Side-chain preferences of a nanobody against tRNA 2-thiouridine synthesizing protein A

The surface that this nanobody covers on tRNA 2-thiouridine synthesizing protein A has two parts: a β-strand in which a run of leucines gives way to glutamine and glutamates, and the loop at the amino terminus. All structures and outcomes described here are computed, and none comes from a binding measurement.

The target sequence is: MSDLSISPQVHLNTRGLYCPDPIMMLRQAIRKLNAGEVVEVIATDPSTSWDIPRFCTHMNHELLLQEEQLDEHRKKNYRYLVRKGGA

The starting nanobody is: EVQLVESGGGLVKPGGSLRLSCAASGRTPSIGTMAWFRQAPGKEREFVSAITRDGIDLYADSVKGRFTISRDNAKNSLYLQMNSLRAEDTAVYYCAARPSPTISNTESQYDYWGQGTLVTVSS

Predicted structure:
């Protein structure tokens, strides 16, 4: 995969967690950020693949990246980069 | 209601170069992200590269450094410059597009697809 030149300010590991926990953690982390700052979310719950885009749309945050990748045990992980929008 | 048409495929020797094009038509202002996928005989379709309207790009590891994706927003066209081609690059190359500006390597995230153009890398 290509390197995005963005360095996230926050890294959320939500592996093994299920709805609503990944979205709740993202919401809490993003409240503490300034506009333009980025949070990375790593998840295993496939529901995040529709929950996180929906959250970003409703809250006017930018979803910069949505990808699937394999971890060291060849298990599917989801990776998201979310940029906090302005007010 | 977006149509994608690929061109530029052909036969090339190992180490050679090809440039693929994809022309988009229809409701093209709604296209946020465009991508190339490829399918080798007997294999599943795999991600090659993607680019957003703003020029943020993503590459599969297998092509990084050899392939360059670009797009011309005014012409609604996508390009793939393929250098240092190898036999394992032989595949049908597909152009894909989605409305969202979110870049993705995941096939199911793309809404519009072309019919493909064949690239054969052979002695």
């Amino acid at each position: 995969m290509s390197d995005l030149s963005i360095s996230p300010q926050v890294h959320l590991n939500t592996r093994g967690l299920y709805c609503p926990d990944p979205i709740m953690m993202l919401r809490q982390a993003i409240r503490k950020l300034n506009a333009g700052e980025v949070v990375e979310v790593i998840a295993t719950d496939p529901s995040t693949s529709w929950d996180i885009p929906r959250f970003c749309t409703h809250m006017n945050h930018e979803l910069l990246l949505q990808e699937e990748q394999l971890d060291e045990h060849r298990k599917k992980n989801y990776r998201y980069l979310v940029r906090k929008g302005g007010a | 209601e977006v149509q994608l048409v690929e061109s530029g495929g052909g036969l090339v020797k190992p180490g050679g170069s090809l440039r693929l094009s994809c022309a988009a038509s229809g409701r093209t202002p709604s296209i946020g992200t465009m991508a190339w996928f490829r399918q080798a005989p007997g294999k599943e379709r795999e991600f090659v590269s993607a680019i957003t309207r703003d020029g943020i790009d993503l590459y599969a590891d297998s092509v990084k450094g050899r392939f360059t994706i670009s797009r011309d927003n005014a012409k609604n066209s996508l390009y793939l410059q393929m250098n240092s081609l190898r036999a394992e690059d032989t595949a049908v190359y597909y152009c894909a597009a989605r409305p969202s500006p979110t870049i993705s390597n995941t096939e199911s995230q793309y809404d519009y697809w072309g019919q493909g153009t064949l690239v054969t890398v052979s002695s």

Residues are numbered sequentially along each chain, without an antibody numbering scheme. In the starting design, which is the initial running best, CDR3 lies along target residues L63 to E68 and CDR2 meets the amino-terminal loop.

The first variant is Y59W+N105D+T106S. Binder Y59 pairs its backbone with target M1 and rests on S2, N105 lies against target E67 and hydrogen-bonds to the E68 backbone, and T106 touches target E68. The variant scores far below the start. It cannot be placed reliably on the target. An aspartate beside two glutamates may be repelled, although the three effects cannot be separated.

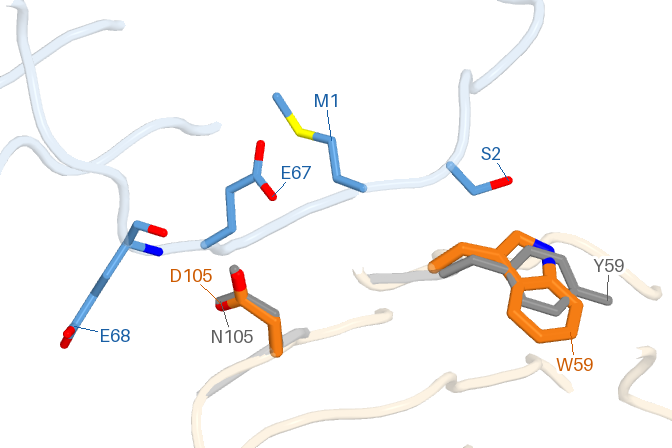
N105D and Y59W are overlaid on the earlier pose near target M1, S2, E67 and E68, with old side chains gray, new ones orange and target residues blue. Throughout, dashed lines are the polar contacts of just the one model drawn; the discussion ignores those that don't recur across predictions.

L58N+N105A replaces a CDR2 leucine that contacts target S2, along with the asparagine facing target E67 and E68. The predicted loss is large, and no dependable binding geometry emerges. Either the lost nonpolar contact or the lost hydrogen bond could be responsible.

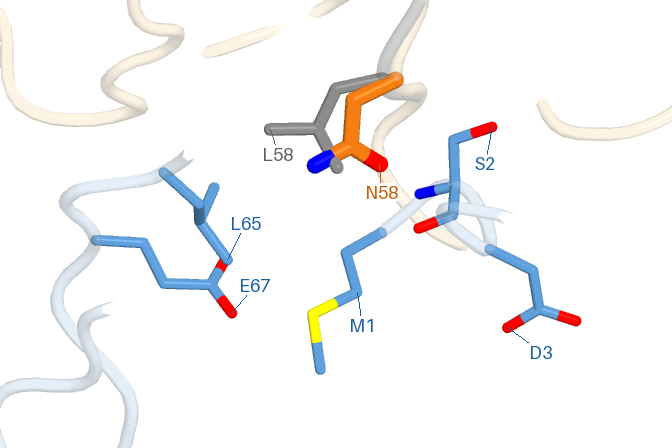
L58N is overlaid on the earlier pose near target M1, S2, D3, L65 and E67.

In T102E+T106F, the first threonine hydrogen-bonds to the backbone of target L63 and nestles against L63, L65 and Q66, while the second touches target E68. The pair is predicted to bind far more weakly. With no settled complex to inspect, one can only infer that the larger side chains fit poorly or that the bond to target L63 is missed.

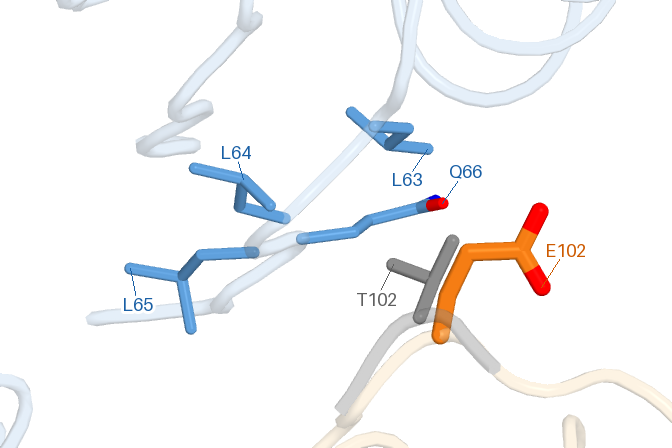
T102E is shown beside target L63 to Q66.

N105A alone removes the amide that lies on target E67 and bonds to the E68 backbone. It scores far below the start, again without a reliable placement. This isolates the asparagine as important, probably because its hydrogen bond fastens CDR3 to the strand, and it means that the earlier double mutant says little about L58N.

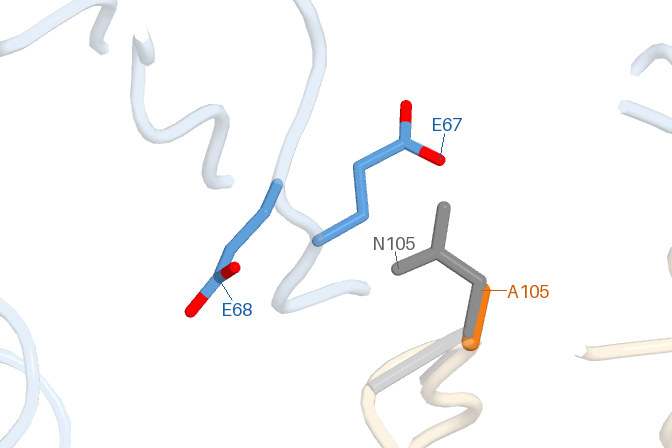
N105A is overlaid on the earlier pose beside target E67 and E68.

D57I+Q109L changes a CDR2 aspartate that hydrogen-bonds to target S2 and a CDR3 glutamine that grazes target Q66. The variant is predicted to bind far better and becomes the running best. I57 only brushes target D3 and L4, whereas L109 settles against target Q66. The gain may come from that packing, from removing a negative charge near target D3, or from both.

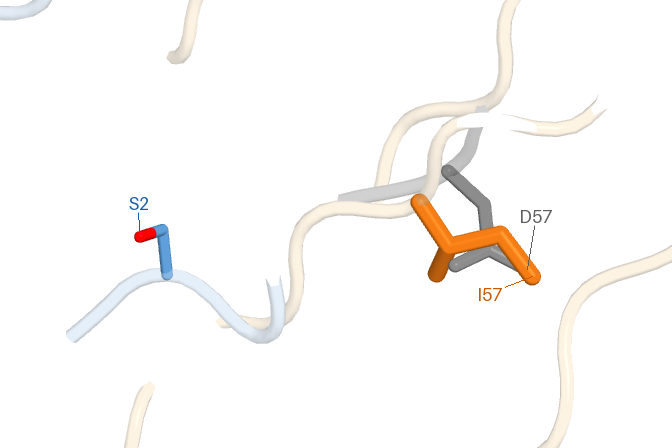
D57I is shown with target S2.

On this background, S104T alters a CDR3 serine that hydrogen-bonds to the backbone of target Q66. The result is a predicted gain, and the mutation is carried forward with D57I+Q109L. Threonine makes the same bond, so the contacts do not explain the difference. Its β-branching may favor the extended backbone needed alongside a strand.

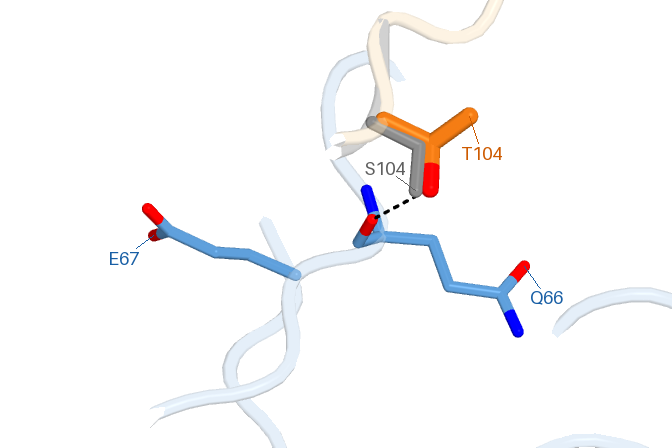
S104T is shown with target Q66 and E67.

N105K+L109N exchanges the asparagine at target E67 and E68 and the leucine resting on target Q66. Together they are predicted to impair binding severely, and the nanobody's position becomes uncertain. Any attraction between lysine and the target glutamates seems too small to offset what is removed.

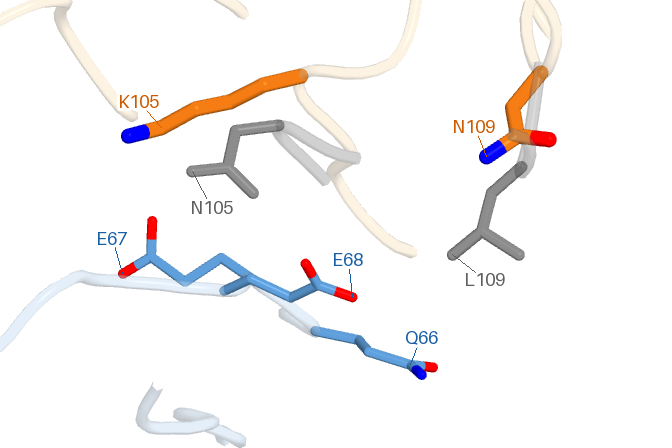
N105K and L109N are shown near target Q66, E67 and E68.

T102M puts methionine in place of the threonine bonded to the target L63 backbone. It scores below the running best. Methionine touches the whole target stretch from L63 to Q66 but loses the hydrogen bond, which suggests that broader packing is a poor substitute for the hydroxyl.

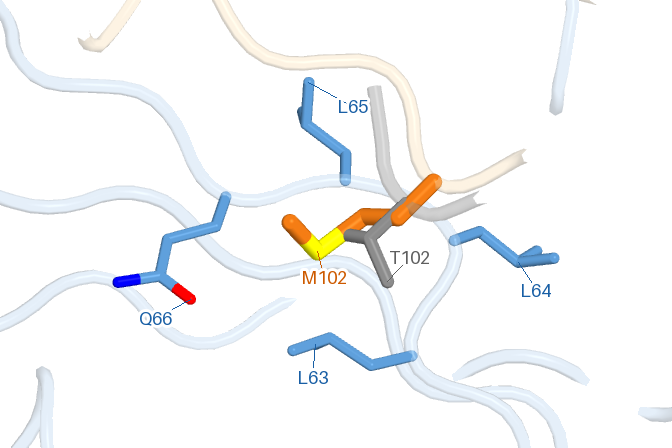
T102M is shown against target L63 to Q66.

I57E+P101L+N105R changes two lightly engaged residues, I57 near target D3 and L4 and P101 near target L64, plus the asparagine bonded to target E68. This variant is predicted to bind worse. E57 and L101 remain marginal. R105 forms a salt bridge and a backbone hydrogen bond with target E67 and bonds to target S2, but also approaches the positive target R79. Binder T106 takes over the bond to the E68 backbone. Repulsion at R105 or E57 may outweigh the new contacts.

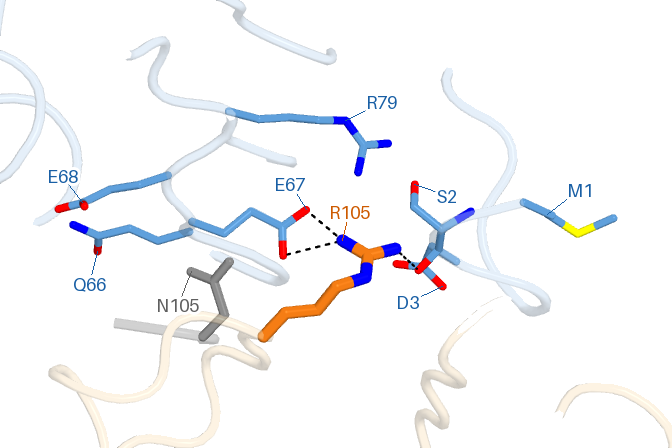
N105R is shown among target S2, E67, E68 and R79.

I57R places a long, positive side chain where isoleucine skims target D3 and L4. It scores about level with the running best, which keeps I57. Arginine touches the same residues just as faintly, so this position appears not to need a hydrophobic group.

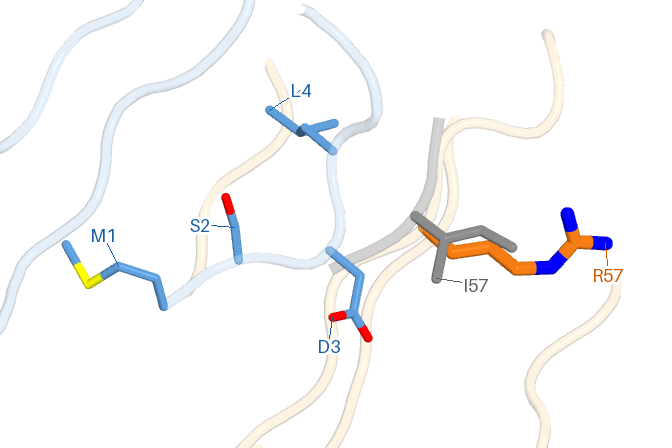
I57R is shown beside target M1 to L4.

I56F+Y59L+T102Q affects the CDR2 isoleucine on target L4, a tyrosine that now only grazes target D3, and the threonine bonded to target L63. A large predicted loss follows, with no trustworthy model of the complex. Glutamine may be too long to reproduce the threonine's bond, though the CDR2 mutations could also contribute.

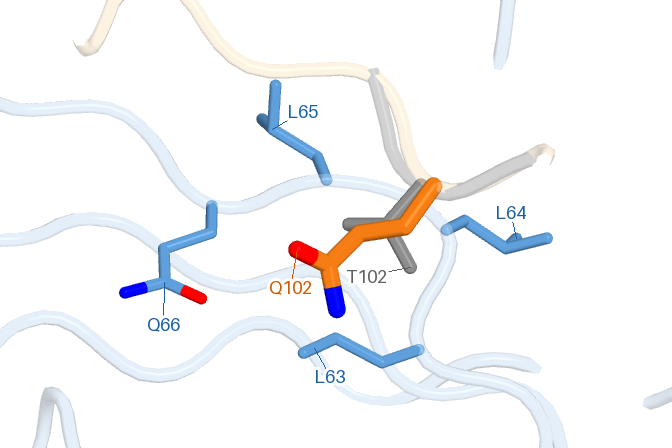
T102Q is shown with target L63 to Q66.

N105S shortens the side chain that lies on target E67 and reaches the E68 backbone. The variant is predicted to bind more weakly. Serine hydrogen-bonds to target E67 through both backbone and side chain, and binder T106 picks up the E68 backbone. This rearrangement apparently compensates only in part for the reach and packing of asparagine.

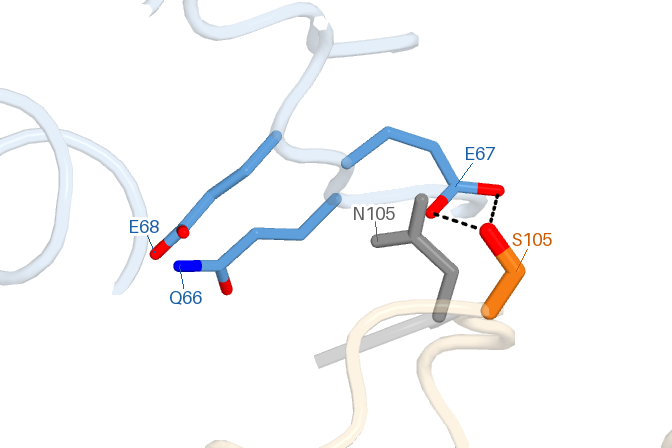
N105S is shown with target Q66, E67 and E68.

T102V+I103V changes the threonine bonded to target L63 and its neighbor, which pairs backbone to backbone with target L64 and Q66 and leans on L65. It scores far below the running best. V103 preserves those contacts, but V102 loses the hydrogen bond and its contact with target Q66. Binder L109 also leaves Q66, while L58 gains target L65. The missing hydroxyl is a plausible cause, as with T102M, although the smaller residue at 103 may add to the loss.

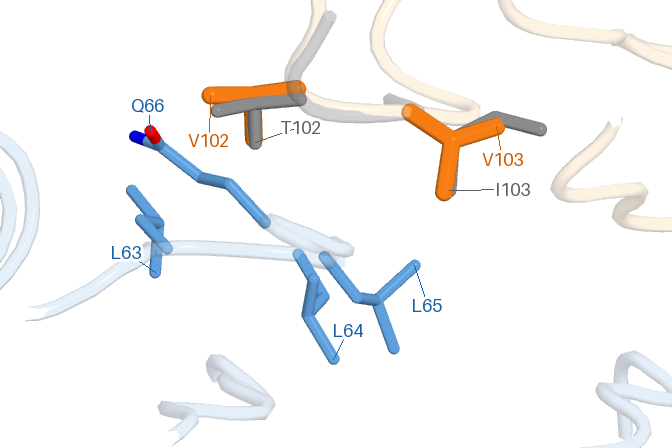
T102V and I103V are shown along target L63 to Q66.

I103L swaps the isoleucine on target L65 for its isomer. Predicted binding is essentially unchanged, and I103 stays. Leucine retains the backbone pairing while its side chain meets target L4 instead, seemingly an even trade of nonpolar contacts.

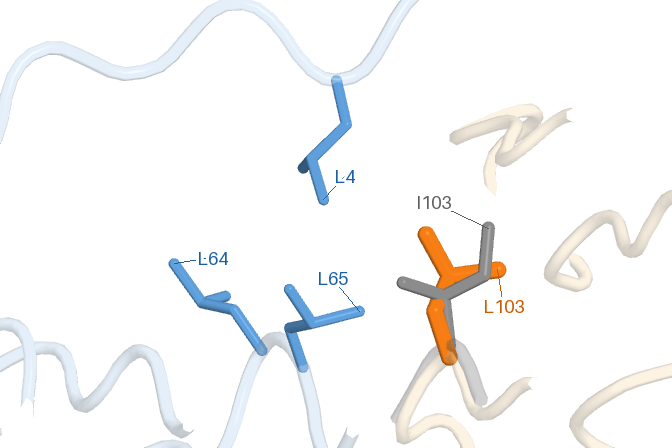
I103L is shown with target L4, L64 and L65.

I57V+I103Y trims the residue at the fringe of target D3 and L4 and makes the one on target L65 aromatic. The combination is predicted to bind far worse and yields no well-defined complex. Since position 57 accepts even arginine, the likelier cause is a tyrosine ring too bulky for the strand pairing.

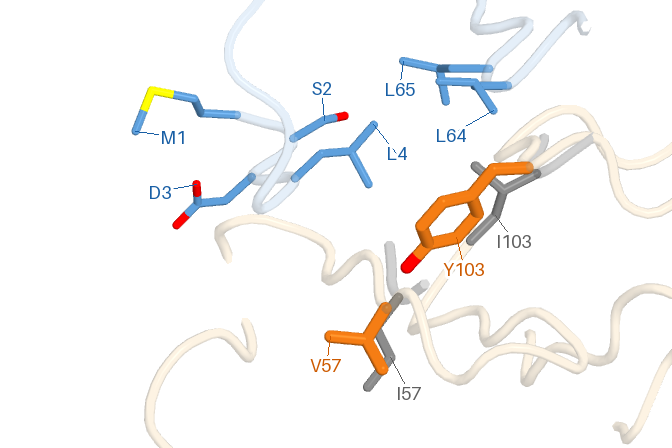
I103Y and I57V are shown near target D3, L4, L64 and L65.

P101G+I103L+T106I alters CDR3 where it brushes target L64, leans on L65 and touches E68, respectively. There is neither a clear predicted gain nor a loss, and the running best stands. G101 has no persistent contact, L103 keeps the pairing and target L65, and I106 spans target Q66 and E68. The mutations may each be neutral, or added packing may offset the flexibility of glycine.

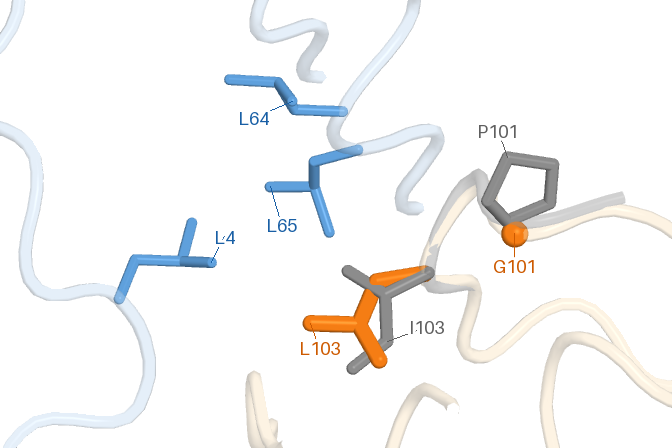
I103L and P101G are shown with target L4, L64 and L65.

I56L+I57S+T106I replaces the isoleucine on target L4, its neighbor skimming target D3 and L4, and the threonine on target E68. It is predicted to improve binding and becomes the running best. L56 reaches both target L4 and I6, S57 remains peripheral, and I106 covers target Q66 and E68, while binder L109 loses Q66. Wider packing at 56 and 106 is a reasonable explanation, but no mutation is isolated.

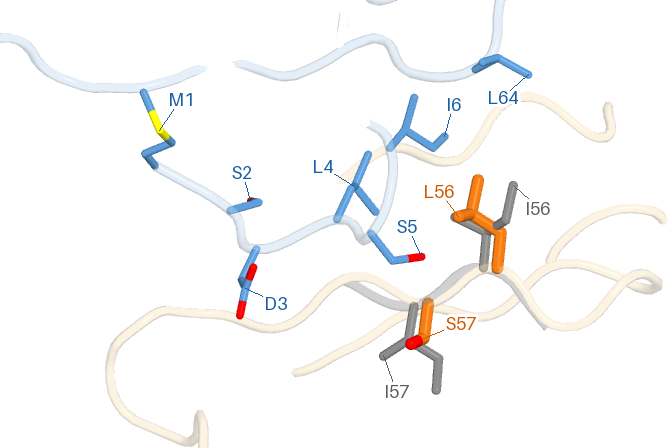
I56L and I57S are shown near target D3, L4, I6 and L64.

The best design overall therefore carries I56L+D57S+S104T+T106I+Q109L. It is predicted to bind far more tightly than the start, and its interface is modelled with confidence.

Its sequence is: EVQLVESGGGLVKPGGSLRLSCAASGRTPSIGTMAWFRQAPGKEREFVSAITRDGLSLYADSVKGRFTISRDNAKNSLYLQMNSLRAEDTAVYYCAARPSPTITNIESLYDYWGQGTLVTVSS

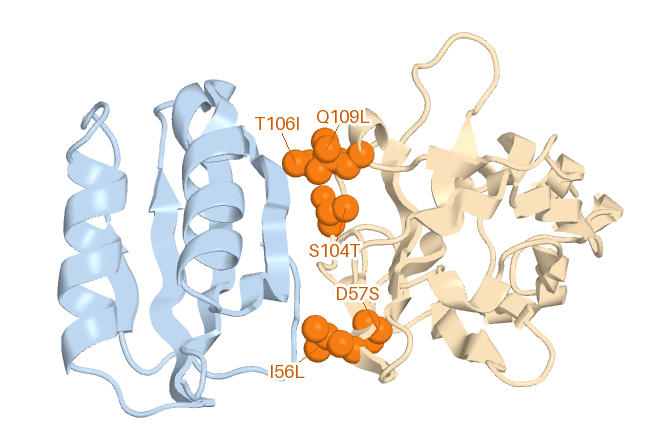
The final complex is shown with the target pale blue, the binder pale orange and side chains that differ from the start as orange spheres.

The predictions favor a binder whose CDR3 pairs with the target strand and secures it with short polar side chains. Position 103 supplies the backbone pairing with target L64 and Q66 and suits isoleucine or leucine. Around it, T102, T104 and N105 hydrogen-bond to the backbone of target L63, Q66 and E68, with threonine preferred to serine at 104. Aliphatic residues complete the favored interface: L56 on target L4 and I6, L58 on target L65, and I106 across target Q66 and E68. Position 57 is permissive, although acidic residues there may be unfavorable, and leucine at 109 is supported only as part of a pair. The predictions argue against replacing T102 or N105, even for extra packing or a salt bridge, and, less certainly, against an aromatic ring at 103.